# Side-chain recognition between an antibody Fv and a LuxR family regulator

The target is a LuxR family transcriptional regulator from an Enterorhabdus species, and its sequence may cover only one domain: MLGEIGSQAEAGASTAGSADQLRLQCEAIANTYLLSKREAEVMFFLARGFKSSYVQEKLYVSEGTAKTHIRHIYRKLDVHSQQQLMRLVGTVEL

The starting binder is an antibody Fv with a heavy and a light chain: VH: QVHLQQSGAELMKPGASVKISCKATGYSITDFAMEWVKQRPGHGLEWLGEIYIAEGIIHYNEKFKGKATFTTDTSSNTAYMQLSSLTSEDSAVYYCSRLTQALKESYWGQGTSVTVSS VL: DIVMTQATPSIPVTPGESVSISCRSNKSLVESDGDANLYWFLQRPGQSPRLLIFRLSRRGSGVPDRFSGSGSGTAFTLRISRVEAADVGIYFCLQDQQLPDTFGAGTKLELK

The predicted pose of the binder on its target:
Amino acid sequence: MLGEIGSQAEAGASTAGSADQLRLQCEAIANTYLLSKREAEVMFFLARGFKSSYVQEKLYVSEGTAKTHIRHIYRKLDVHSQQQLMRLVGTVEL
Amino acid sequence: QVHLQQSGAELMKPGASVKISCKATGYSITDFAMEWVKQRPGHGLEWLGEIYIAEGIIHYNEKFKGKATFTTDTSSNTAYMQLSSLTSEDSAVYYCSRLTQALKESYWGQGTSVTVSS
Amino acid sequence: DIVMTQATPSIPVTPGESVSISCRSNKSLVESDGDANLYWFLQRPGQSPRLLIFRLSRRGSGVPDRFSGSGSGTAFTLRISRVEAADVGIYFCLQDQQLPDTFGAGTKLELK
């Protein structure tokens, strides 16, 4: 899934990996929209295309907890799908 | 301008089902979540759940799972809520709503009164 | 479920007064280091609810600055300075910290 985040490639291939750029873009968004530390962590998984089940596995959280974090991210960013989230992250210029 | 127009009042018999519509204008319902809220006099407001229409993800309040069912028709830009096996406890005003924090806005339908009587 | 308590069902007020409306939760509405996940809505007579405050203290669009929200992780206050006749109605707090979202029972603001 990480390689499927493709709409941002135009801005400049740097020697840094696309995951490094994506991490900085997510950090900028988390600061702008005042996400909690946990929300920012979950958002970075979502921005890489991972789904709730992977978030549950990697962060050792229940389905209910993952669901709650995703709802908070969506409401705070005013995105209502993972596709919208990935588009928003992709618009960040560093 | 965003507007949510709900269907009209319903007089229902116990045991029946009713389907309430919420037609959106001014935006595509696939772009936002839609929420449903129940209001009974003396019982305040109860959140029934929400639907993320683009992803087809629904979060029901567990109290109303099996009672309320959320569906959509994207071609008519309309969200629906069906209430099944009606009892007097289901007599209430029901709202659809859309809340956006980044835009600092909420939009609510005008409410649909459901009255269940024998 | 998180229980939201608005202990005062009604507050009589005269236009021009300042008033505070309280709401408490039985669990923290702060995950770790953010604003409390707390809203305030006003429902005027015969109308649908309207957003006043989200994320503890942020005003909704078009909400005048005489409305302010404050609080801790479990105790919250909506302050209305210089109350106007148009402010009468029922005020609800709402939490979205944890599913399901839950409302307080409401506090009615009414003219003396």

The site on the target is largely helical and rich in basic residues, including K67, R71, R75 and K76, with H72 and Y74 among them. A loop carrying D78, H80 and S81 follows, leading to Q82 and Q84. The starting Fv meets target R71 and R75 with the carboxylates of heavy E35, heavy E50 and light D96 and D101, and meets target H80 with the rings of heavy F32 and Y52. Numbering is sequential along each chain.

All structures and outcomes here are computed predictions, not measurements, and real binding may differ. Each candidate is compared with the parent sequence, the best design up to that point.

## Light chain, N to W at position 37

Replacing N with W in CDR-L1 is predicted to strengthen binding. The asparagine only grazes target H72 and K76, whereas the tryptophan rests against both and against R75. A broad indole suits histidine rings and long cationic side chains, so better packing is the likely benefit. Light E31 also gains a salt bridge to target K76, although light D33 and R55 lose their hydrogen bonds to the target backbone. This candidate becomes the parent sequence.

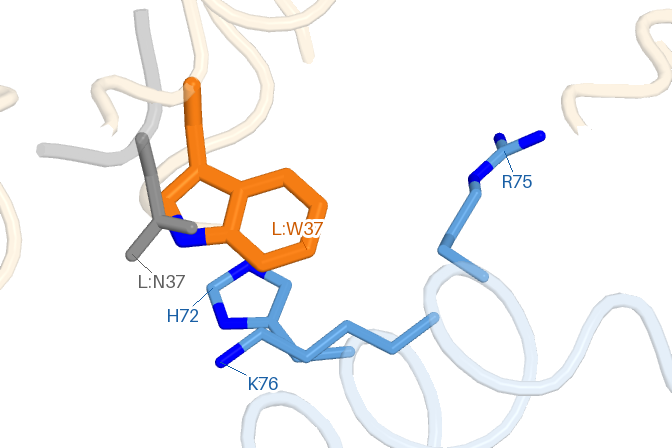
Light N to W at position 37, with the old side chain in gray, the new one in orange and target H72, R75 and K76 in blue. The close-ups each come from a single predicted structure, whose polar contacts are dashed; the description keeps to bonds found in a majority of the models.

## Heavy chain, L to W at position 99

The predicted effect of L to W in CDR-H3 is negative. The leucine makes marginal contact with target R75 and H80, and the larger tryptophan merely brushes R75. Light D96 gains packing against target R75, but the salt bridge from light E31 to target K76 disappears. The added bulk seems to disturb other contacts without supplying a useful one itself, and the leucine stays.

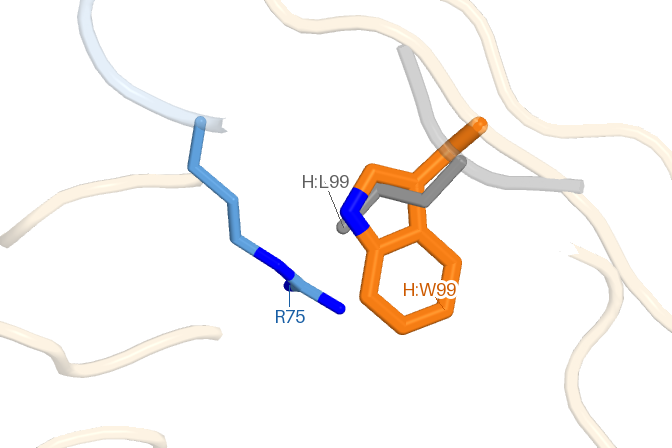
Heavy L to W at position 99, beside target R75.

## Heavy chain, L to Y at position 99

With L to Y at the same position, predicted binding is essentially unchanged. The tyrosine keeps the leucine's faint contact with target H80 but not with R75, and light R55 no longer lies against target K76. Neither aromatic replacement finds a substantial surface to cover from here, and the parent sequence is retained.

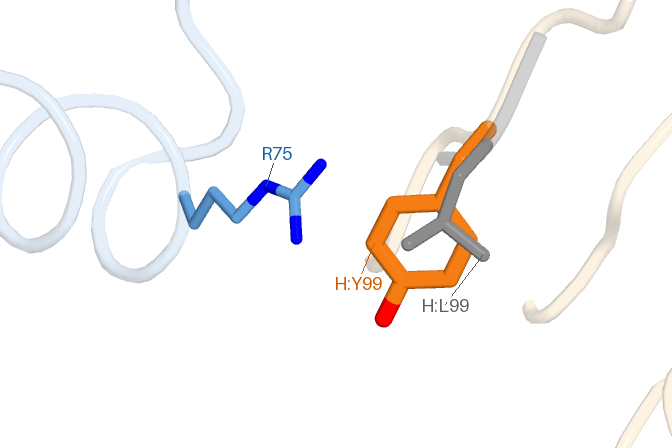
Heavy L to Y at position 99, beside target R75.

## Heavy chain, D to R at position 31

Reversing a charge in CDR-H1, D to R, has a neutral predicted effect. Both residues form a hydrogen bond to target Q84 through their own backbone, which may explain why the sign of the charge matters little. The replacement is not carried forward.

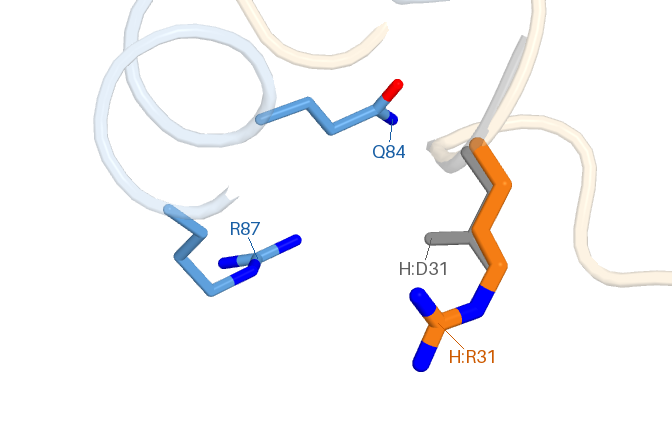
Heavy D to R at position 31, with target Q84 and R87.

## Heavy chain, Y to F at position 52

Y to F in CDR-H2 is predicted to weaken binding. The tyrosine lies against target Y74 and H80, while the phenylalanine retains only Y74. The backbone of light Q97 also loses its hydrogen bond to target H72. Since the two side chains differ only by a hydroxyl, that group probably extends or orients the ring toward target H80. The tyrosine is kept.

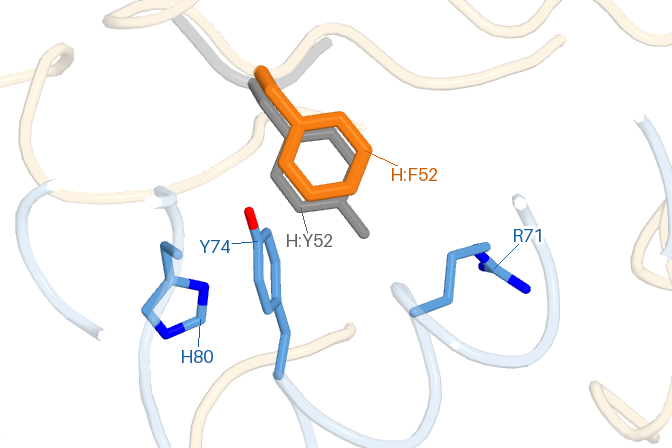
Heavy Y to F at position 52, among target R71, Y74 and H80.

## Heavy chain, Y to W at position 52

Enlarging the ring, Y to W, is predicted to destabilize the complex. The tryptophan preserves the contacts with target Y74 and H80 and adds R71, but heavy E50 stops packing against that arginine. The backbone hydrogen bond of heavy D31 moves from target Q84 to H80, heavy E55 gains packing with target Y74, and target H72 trades its hydrogen bond with light Q97 for one with light W37. Accommodating the indole may cost more than its new contacts return. The parent sequence stands.

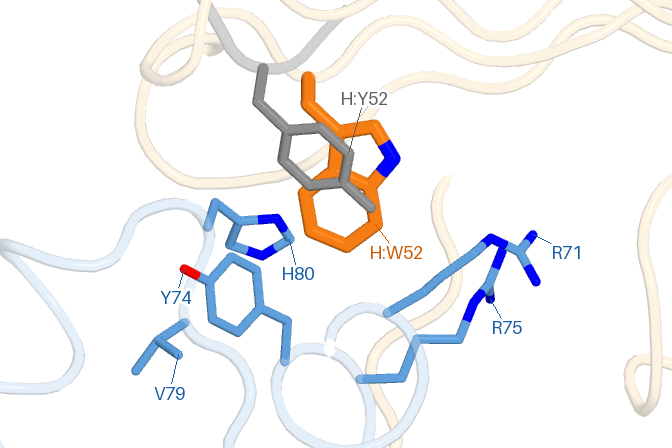
Heavy Y to W at position 52, with target R71, Y74, R75, V79 and H80.

## Heavy chain, D to I at position 31

For D to I, the predicted effect is strongly negative. The backbone hydrogen bond to target Q84 survives, but light E31 loses its salt bridge to target K76 and light W37 its packing against target R75. The local contact does not explain this result. Possibly a branched, hydrophobic residue alters the loop and shifts how the Fv sits. The candidate is set aside.

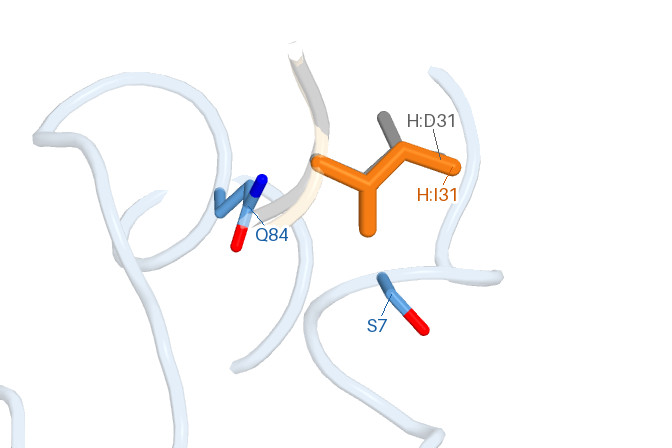
Heavy D to I at position 31, with the old binder laid onto the new pose and target S7 and Q84 drawn.

## Heavy chain, E to Y at position 50

E to Y in CDR-H2 is predicted to weaken binding greatly. The glutamate lies along target R71 and forms salt bridges with both R71 and R75. With tyrosine, the Fv cannot be placed reliably on the target, so its new contacts are unknown. Lost charge and added bulk beside the arginines are both plausible causes, and the glutamate remains.

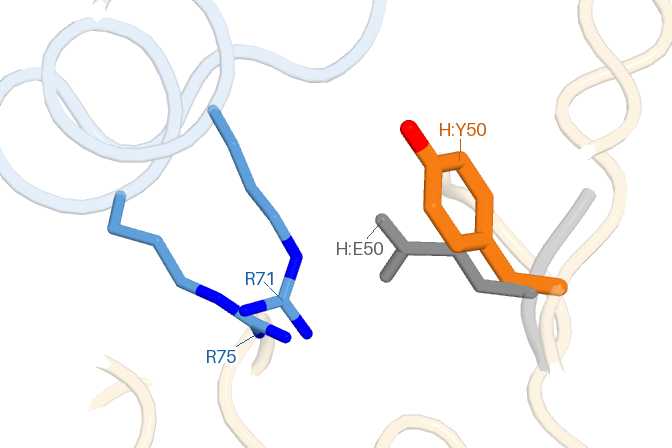
Heavy E to Y at position 50, with the variant laid onto the earlier design's pose beside target R71 and R75.

## Heavy chain, Y to Q at position 52

Exchanging Y for Q is predicted to destabilize the complex severely. Where the parent sequence holds a ring against target Y74 and H80, this candidate yields no dependable binding geometry. A flexible polar amide appears to be a poor substitute for that flat surface, and it is not adopted.

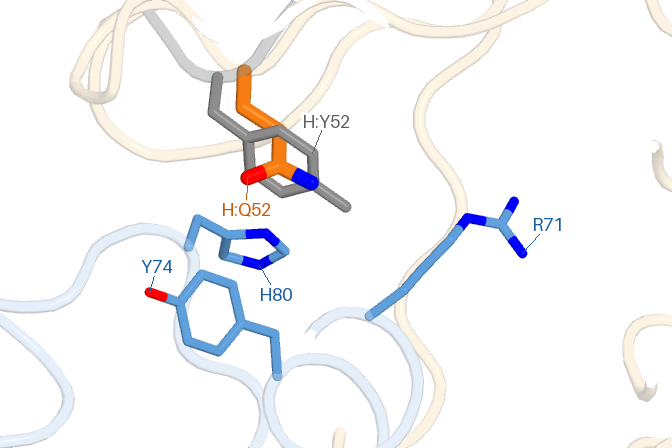
Heavy Y to Q at position 52, with target R71, Y74 and H80.

## Heavy chain, D to L at position 31

The predicted effect of D to L is large and negative. The modelled complex is too uncertain to show whether the backbone hydrogen bond to target Q84 persists. Since arginine is tolerated while isoleucine and leucine are not, the position seems to need a hydrophilic side chain. The aspartate stays.

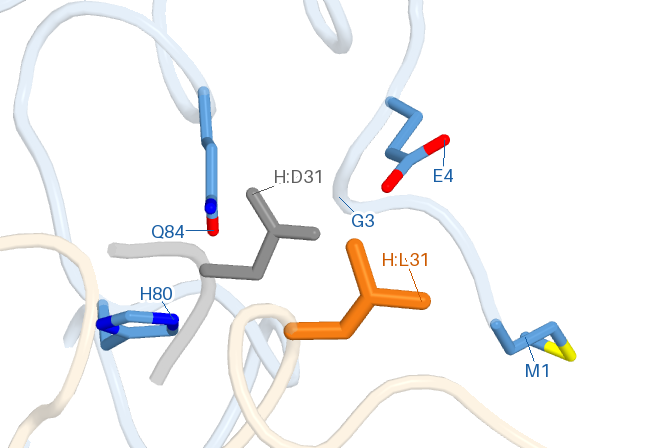
Heavy D to L at position 31, with target M1, G3, E4, H80 and Q84.

## Heavy chain, E to Y at position 55

Binding is predicted to weaken sharply when this CDR-H2 residue changes from E to Y. The glutamate sits against target S81 and forms hydrogen bonds to Y74 and the backbone of Q82, whereas the candidate has no trustworthy docking arrangement. A bulky phenol probably cannot reproduce the way a compact carboxylate accepts these bonds. The replacement is dropped.

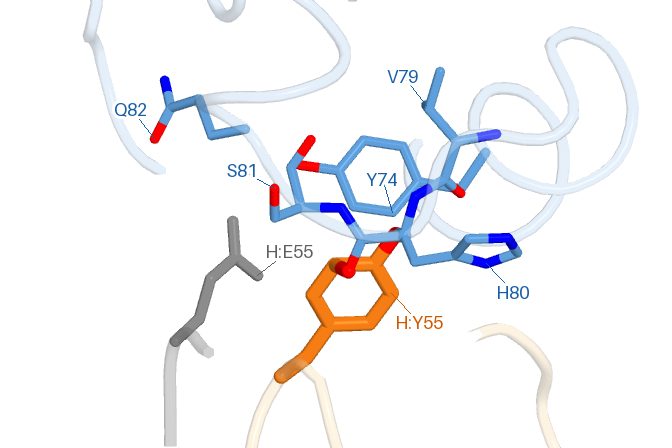
Heavy E to Y at position 55, with target Y74, V79, H80, S81 and Q82.

## Light chain, R to Y at position 55

R to Y in CDR-L2 is predicted to destabilize the complex greatly. The arginine rests against target K76 despite their shared positive charge. Tyrosine would remove that repulsion, yet it leaves the placement of the Fv uncertain. The contacts offer no clear reason, which cautions against treating every like-charge pair as a defect. The arginine is retained.

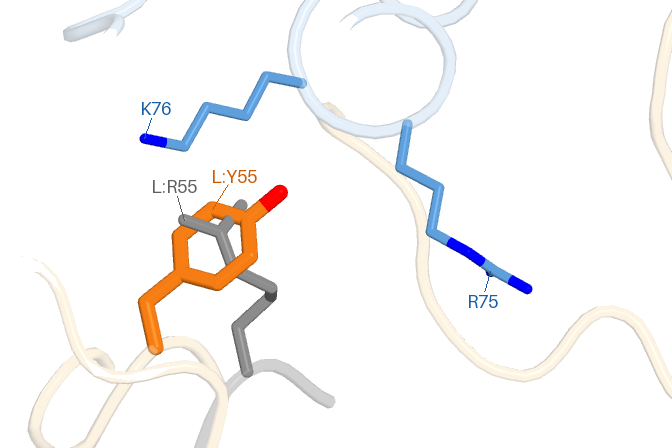
Light R to Y at position 55, beside target R75 and K76.

## Heavy chain, Y to R at position 52

Y to R has a strongly negative predicted effect. Packing with target Y74 and H80 is lost, and the new positive charge lands near target R71, which also loses its packing with heavy E50. Repulsion probably compounds the loss of the ring. The parent sequence keeps its tyrosine.

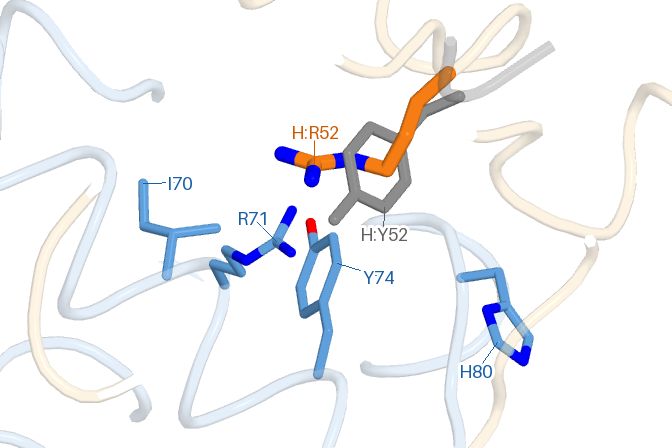
Heavy Y to R at position 52, among target I70, R71, Y74 and H80.

## Heavy chain, E to L at position 35

Changing E to L in CDR-H1 is predicted to weaken binding. The glutamate forms a salt bridge with target R75, while the leucine has no consistent contact with the target. Other binder carboxylates around that arginine apparently do not make this one redundant, and it is kept.

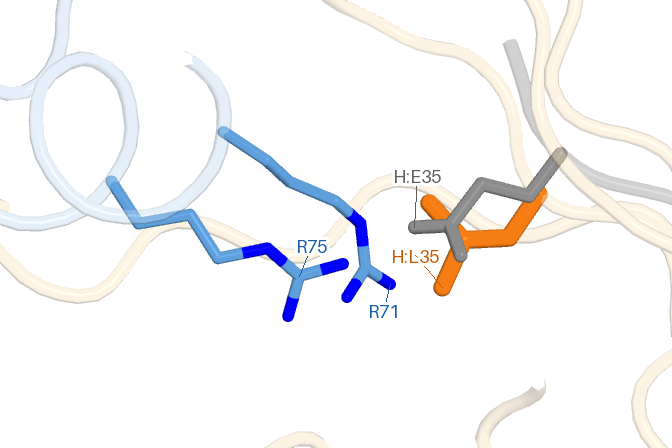
Heavy E to L at position 35, with target R71 and R75.

## Heavy chain, F to Y at position 32

F to Y in CDR-H1 is predicted to stabilize the complex. Both rings lie against target H80, so the contacts do not account for the gain. The hydroxyl may simply suit the polar surroundings while preserving the aromatic packing. The replacement joins light W37 in the parent sequence.

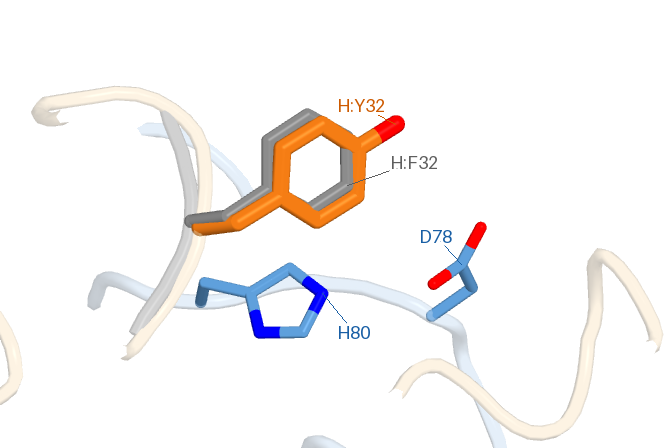
Heavy F to Y at position 32, beside target D78 and H80.

## Heavy chain, T to S at position 100

For T to S in CDR-H3, the predicted effect is positive. In the parent sequence the threonine forms a hydrogen bond to target D78, and the serine does the same. Light D101 also recovers a salt bridge to target R75 that is present in the starting design. Removing the methyl group may let the loop settle more easily. This replacement is carried forward.

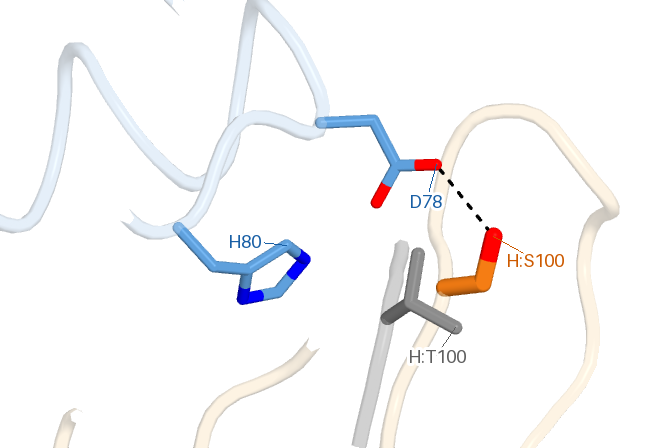
Heavy T to S at position 100, beside target D78 and H80.

## The resulting design

The best design combines light N to W at position 37, heavy F to Y at position 32 and heavy T to S at position 100: VH: QVHLQQSGAELMKPGASVKISCKATGYSITDYAMEWVKQRPGHGLEWLGEIYIAEGIIHYNEKFKGKATFTTDTSSNTAYMQLSSLTSEDSAVYYCSRLSQALKESYWGQGTSVTVSS VL: DIVMTQATPSIPVTPGESVSISCRSNKSLVESDGDAWLYWFLQRPGQSPRLLIFRLSRRGSGVPDRFSGSGSGTAFTLRISRVEAADVGIYFCLQDQQLPDTFGAGTKLELK

Together these replacements are predicted to strengthen binding greatly over the starting Fv, and the interface is modelled with confidence.

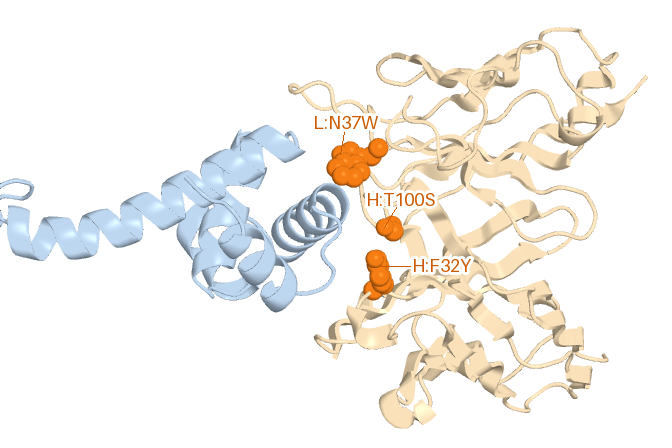
The whole final complex, with the target in pale blue, the binder in pale orange and the side chains that differ from the start as orange spheres.

## What the target asks of a binder

The predictions favor carboxylates around target R71 and R75, supplied by heavy E35 and E50 and light D96 and D101. They also favor a glutamate at heavy position 55, accepting hydrogen bonds from target Y74 and the Q82 backbone. Around these polar contacts, particular rings are preferred: tryptophan at light position 37 against target H72, R75 and K76, tyrosine at heavy position 52 against target Y74 and H80, and tyrosine at heavy position 32 against target H80. A small hydroxyl-bearing serine at heavy position 100 suits target D78.

The predictions disfavor trading the heavy-chain glutamates for leucine at position 35 or tyrosine at positions 50 and 55. They likewise argue against aliphatic residues at heavy position 31, any of the tested substitutes for heavy Y52, and tyrosine in place of light R55. A ring at heavy position 99 brings no advantage. Added bulk appears most useful where it turns a glancing contact into close packing and leaves the acidic partners of the target's arginines in place.